# Shaping a minibinder for ribosomal protein uL24

A leucine sits between a lysine and an arginine along one strand of bacterial large ribosomal subunit protein uL24, forming a hydrophobic spot in a highly charged neighborhood. This protein is the target, and the binder is a helical miniprotein of 94 residues. All structures and binding effects here are model predictions, so experiments might disagree.

Target sequence: MHVKVGDEVQIIKGKDRPQTAEDRKQPSGKVLRVDRRSQRIIVEGKNMVWKHLRKSEANPQGGRVQREAPIPVANVMLWNEKAGKAERIHYKREDGKKVRYFKSTKTALED

Starting binder: SRMALEELLRLVRKFRRAFEGAKEMHVMERTDLNYKFRETMEEFQHAKGQGELMQQAVAAAQGVTSKDKKVFDENLPRLLEALKKMEEKLERMR

Backbone model:
Amino acid sequence: MHVKVGDEVQIIKGKDRPQTAEDRKQPSGKVLRVDRRSQRIIVEGKNMVWKHLRKSEANPQGGRVQREAPIPVANVMLWNEKAGKAERIHYKREDGKKVRYFKSTKTALED
Amino acid sequence: SRMALEELLRLVRKFRRAFEGAKEMHVMERTDLNYKFRETMEEFQHAKGQGELMQQAVAAAQGVTSKDKKVFDENLPRLLEALKKMEEKLERMR
Repeated sequence: MHVKVGDEVQIIKGKDRPQTAEDRKQPSGKVLRVDRRSQRIIVEGKNMVWKHLRKSEANPQGGRVQREAPIPVANVMLWNEKAGKAERIHYKREDGKKVRYFKSTKTALED
Repeated sequence: SRMALEELLRLVRKFRRAFEGAKEMHVMERTDLNYKFRETMEEFQHAKGQGELMQQAVAAAQGVTSKDKKVFDENLPRLLEALKKMEEKLERMR
């Protein structure tokens, strides 16, 4: 999977994609979790759903919270801060390691 | 209940110790730690007497996930202080 926890991404498919020209000039959010088995990610503040909290001694009232639900990784692109837009990444090898890389600005992404 | 407060105290201590190592963590590790912290705090959101400190801690922990050094440096001490105050208050309530 080419996306890592901590990356900035933009959602390019589905209901959480930017709806205005101004929103398209901004990243959608930071990747909070990655699930390599399902090829899905959790993006901060996106795909919000209600979760019911179980009643317990810690939380006798129960209640509900909003939490981010997983999004298919295919629905996002990595945000190139230098270019100010979401772009496809490429790989190159440096010292035996694969490095994620934006071709347009010749910048590497941090691991 | 008293058992819930004891569990919250144990978890707050655990997270304070984990966040004390945050300067040596990659942003990926800090983000994962914060995600777990946020989930844990939501489970105890109604704990007696802790709401304001908990909100301060959760807000500060968000800044600890930043790649921006200035944001990180401003928020880590706030987080650790809030967690320490939560521990102290929970100790008095036991």

The binder's second helix lies across that leucine, Leu32, and also meets target Val5, Arg33, Ile42, Arg67 and Glu68. Its first helix reaches the target loop around Ala58, while its third meets target Lys30 and Glu44. Each candidate is made from the current lead, initially the starting binder, and compared with it.

## The two ends of helix 2

Binder Thr31 rests against target Val5 and Leu32. What does the mutation T31Y do?

Result: Predicted affinity decreases, and Thr31 stays. The candidate cannot be placed reliably on the target, possibly because a tyrosine ring is too large for the space threonine occupies.

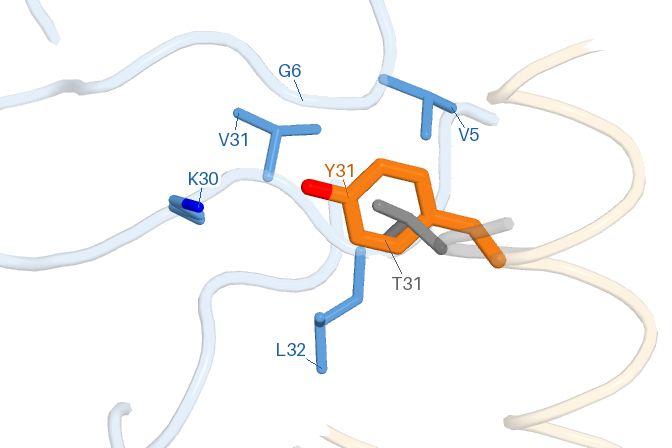
T31Y is shown with target Val5, Gly6, Lys30, Val31 and Leu32, with the old side chain gray, the new one orange and the target residues blue. The close-ups each come from a single predicted structure, whose polar contacts are dashed; the text follows the consensus of the predictions, so the two can differ.

Binder Glu43, at the far end of helix 2, only grazes target Ala58 and Asn59. How does the charge reversal E43R fare?

Result: Predicted binding is essentially unchanged, so Glu43 remains. Arginine is just as marginal a contact, which may explain the indifference to charge, although binder His46 now meets target Gln61.

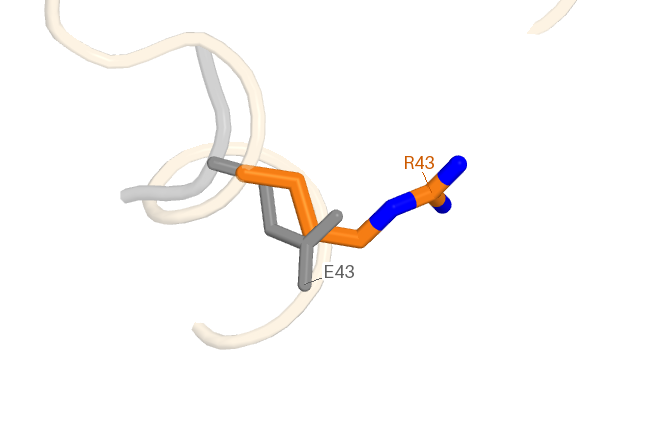
E43R is shown with no target residue near enough to draw.

Binder Met28, early in helix 2, lies against target Val5. What follows from M28S?

Result: The mutation is predicted to boost binding and enters the current lead. Serine still touches Val5, so the contacts do not explain the gain. A polar side chain may suit this spot better than a hydrophobic one.

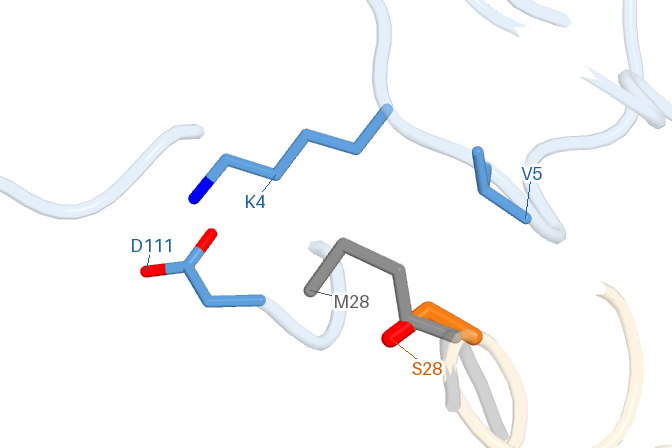
M28S is shown with target Lys4, Val5 and Asp111.

## Helix 1 and the target's acidic residues

Binder Met3, in helix 1, makes only glancing contact with target Glu57. How does M3R compare?

Result: The calculation shows no clear preference, and Met3 stays. Arginine lies against Glu57 and forms a salt bridge, but competition from water may make that pair worth little.

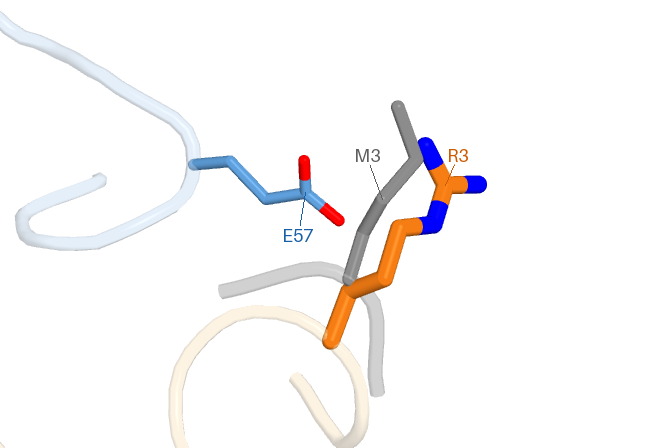
M3R is shown with target Glu57.

Binder Ser28 touches target Val5. What is the effect of S28R?

Result: Predicted affinity holds level, leaving Ser28 in place. Arginine contacts target Val5 and Asp111 and hydrogen bonds to the Asp111 backbone, while binder His26 stops resting against Asp111. These changes may cancel. Since long arginine matches short serine, methionine's drawback is probably not size alone.

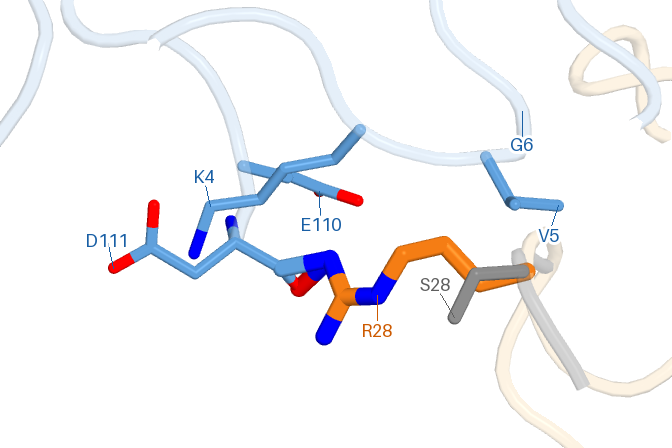
S28R is shown with target Lys4, Val5, Gly6, Glu110 and Asp111.

Binder Arg38, midway along helix 2, forms a salt bridge with target Glu68. What happens with R38K?

Result: The modelled interface deteriorates, and Arg38 is retained. Lysine finds no lasting target contact, and a new hydrogen bond from binder His46 to target Gln61 does not compensate. The salt bridge probably depends on arginine's reach and broad guanidinium group as well as its charge.

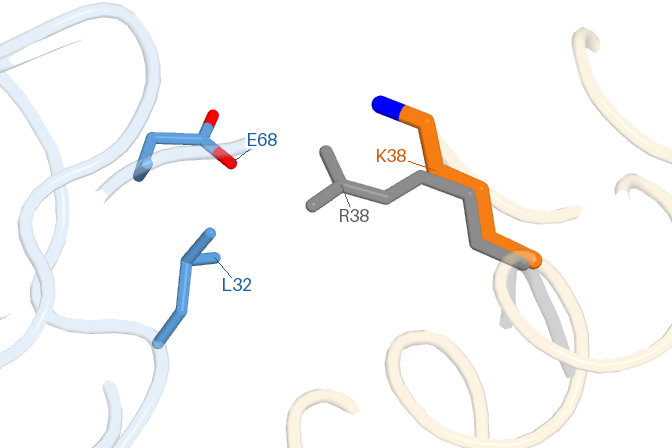
R38K is shown with target Leu32 and Glu68.

Binder Met3 still just brushes target Glu57. How does an aromatic ring, M3Y, perform?

Result: There is no appreciable predicted change, and the candidate is set aside. Tyrosine has no persistent target partner, suggesting that it faces solvent. Elsewhere, binder His26 loses its packing against target Asp111.

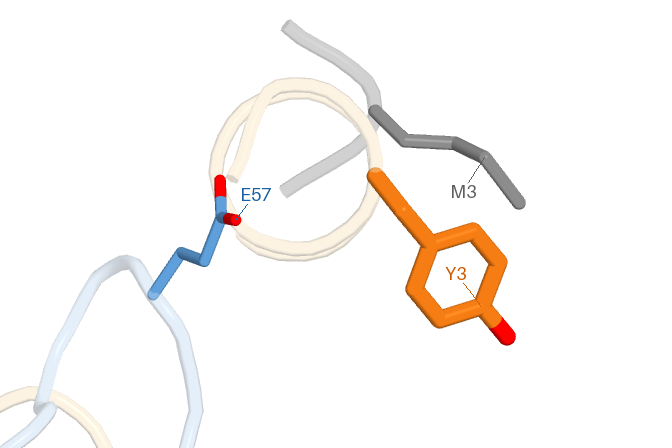
M3Y is shown with target Glu57.

Binder His26, in the loop before helix 2, leans on target Asp111 and hydrogen bonds to its backbone. What does H26S do?

Result: This is a predicted gain, and Ser26 is carried forward. Serine makes no stable target contact, so the contacts leave the gain unexplained. Holding the target's final residue in place may cost more than it returns.

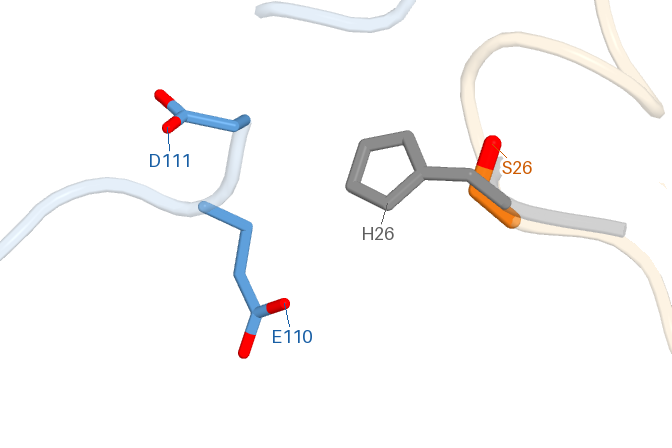
H26S is shown with target Glu110 and Asp111.

## Helix 2 over the target's strands

Binder Asp32 forms a salt bridge with target Arg33. How does reversing its charge with D32K turn out?

Result: Predicted affinity increases, and Lys32 joins the current lead. The salt bridge disappears and lysine settles against target Val5. Its long hydrocarbon stem may offer more there than the ion pair does.

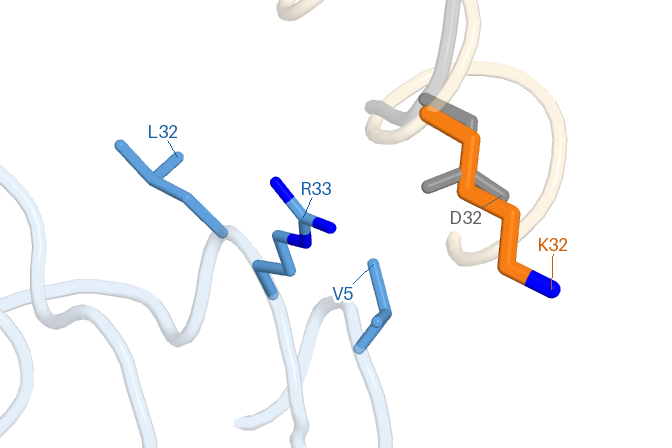
D32K is shown with target Val5, Leu32 and Arg33.

Binder Asn34 has no consistent contact with the target. What comes of N34F?

Result: The calculation favors this candidate, which becomes the current lead. Phenylalanine lies on target Leu32, plausibly shielding hydrophobic surface from water. Binder Ser1 also gains a hydrogen bond to target Glu57 and binder Gln62 packs against target Glu44, while binder Thr65 loses a hydrogen bond to target Lys30.

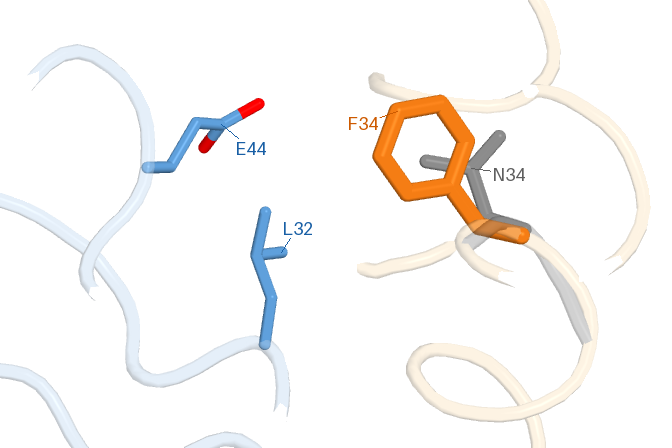
N34F is shown with target Leu32 and Glu44.

Binder Arg38 now pairs with target Glu68 while lying against the like-charged target Arg67. How does the neutral replacement R38Q fare?

Result: The predicted loss is large, so Arg38 stays. Glutamine keeps the Arg67 contact and removes the nearby like charge, but forfeits the salt bridge. Together with R38K, this suggests that reaching Glu68 outweighs any repulsion from Arg67.

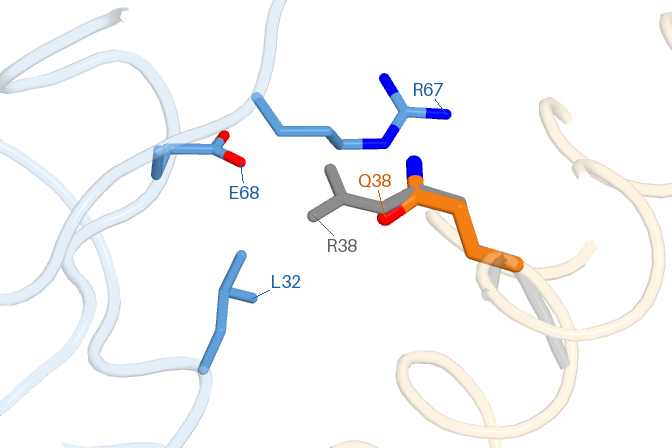
R38Q is shown with target Leu32, Arg67 and Glu68.

Binder Thr31 nestles among target Val5, Gly6 and Leu32, and binder Gln45, in the loop after helix 2, touches target Leu53. What do T31F and Q45F do together?

Result: The pair is predicted to diminish binding sharply, and neither mutation is kept. No dependable bound arrangement emerges. Crowding at position 31 would agree with T31Y, but this candidate cannot separate the two mutations.

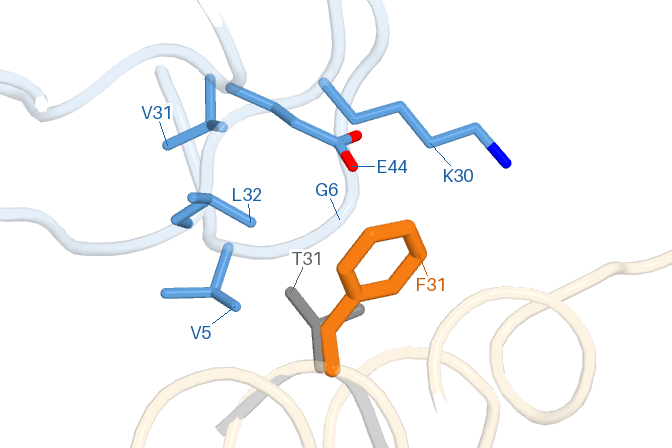
T31F is shown with target Val5, Gly6, Lys30, Val31, Leu32 and Glu44.

## Contacts across the three helices

Binder Met3 remains at the fringe of target Glu57. What does M3R do in a lead that now carries Ser26, Lys32 and Phe34?

Result: Predicted binding again stays about the same, and Met3 is kept. The salt bridge to Glu57 forms once more, so it seems to add little in either background.

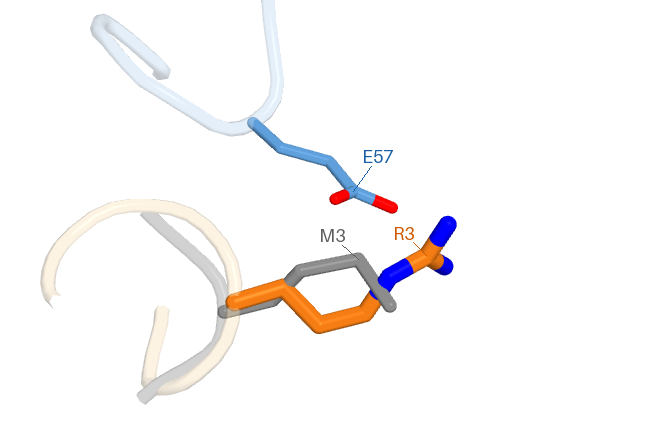
M3R is shown beside target Glu57.

Binder Tyr35, in helix 2, covers target Leu32, Arg33 and Ile42, while binder Gln62, in helix 3, touches and hydrogen bonds to target Glu44. What is the joint effect of Y35F and Q62R?

Result: The modelled interface improves, and both mutations enter the current lead. Phenylalanine keeps the same partners without the hydroxyl, and arginine forms a salt bridge with Glu44. That glutamate also gains packing from binder Phe34 and a salt bridge from binder Arg38. Better charge pairing beside a more hydrophobic patch is a plausible reason, though neither mutation can be credited alone.

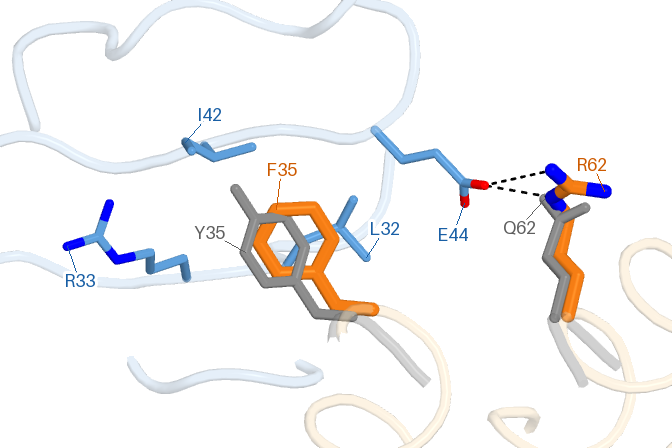
Y35F and Q62R are shown with target Leu32, Arg33, Ile42 and Glu44.

Binder Met3 scarcely reaches target Glu57. How does lysine, M3K, compare?

Result: The mutation is neutral in the calculation and is not adopted. Lysine also only skims Glu57, consistent with a position peripheral to the interface.

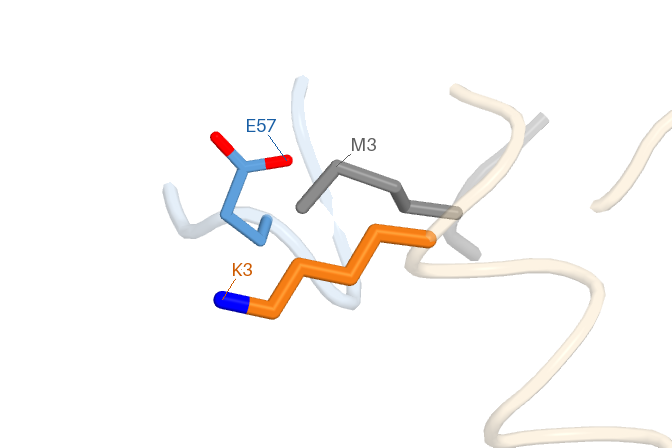
M3K is shown with target Glu57.

Binder Val27, at the start of helix 2, lightly brushes target Gly6 and Glu110. What happens with V27N?

Result: Predicted affinity hardly moves, and Val27 stays. Asparagine grazes the same residues plus target Lys30, probably too loosely to matter.

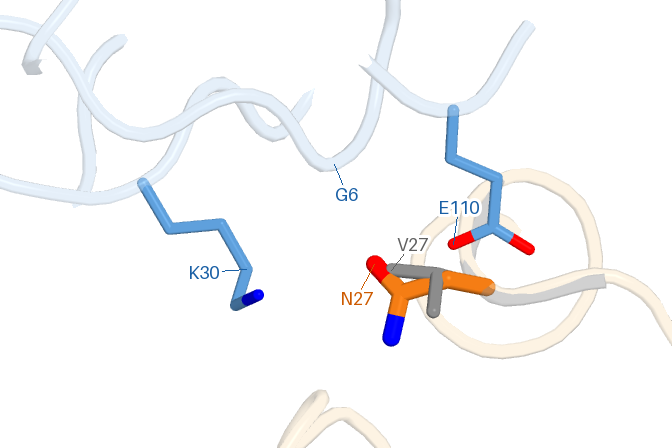
V27N is shown with target Gly6, Lys30 and Glu110.

## The whole interface

The best design overall carries H26S, M28S, D32K, N34F, Y35F and Q62R. It shows a large predicted gain over the starting binder, and its interface is modelled with confidence.

Final binder: SRMALEELLRLVRKFRRAFEGAKEMSVSERTKLFFKFRETMEEFQHAKGQGELMQQAVAAARGVTSKDKKVFDENLPRLLEALKKMEEKLERMR

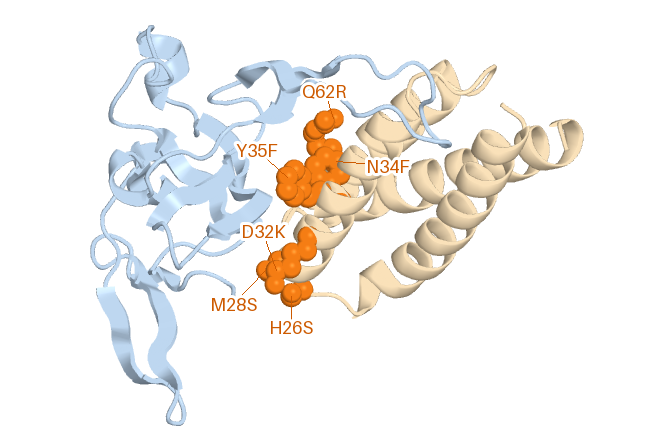
The final complex is shown with the target pale blue, the binder pale orange and the side chains that differ from the start as orange spheres.

The predictions favor a binder whose second helix covers target Leu32 with hydrophobic rings at positions 34 and 35, the latter also reaching target Arg33 and Ile42. Beside these, they favor compact threonine at binder position 31 and arginine at 38, which pairs with target Glu44 and Glu68. Binder Arg62 adds another salt bridge to Glu44, though its benefit is seen only together with Phe35.

Near target Val5, the calculation prefers lysine to aspartate at binder position 32 and a polar residue at 28, where the final serine hydrogen bonds to the Val5 backbone. It also prefers serine to histidine at binder position 26. Binder Glu42 and Glu43 pair with target Arg67, binder Ala4 and Phe44 meet target Ala58, and binder Thr65 meets target Lys30, though the worth of these contacts is not established.

The predictions argue against an aromatic ring at binder position 31 and against replacing Arg38, even with lysine. They give little reward for the mutations tried at peripheral binder positions 3, 27 and 43, even when one adds a salt bridge.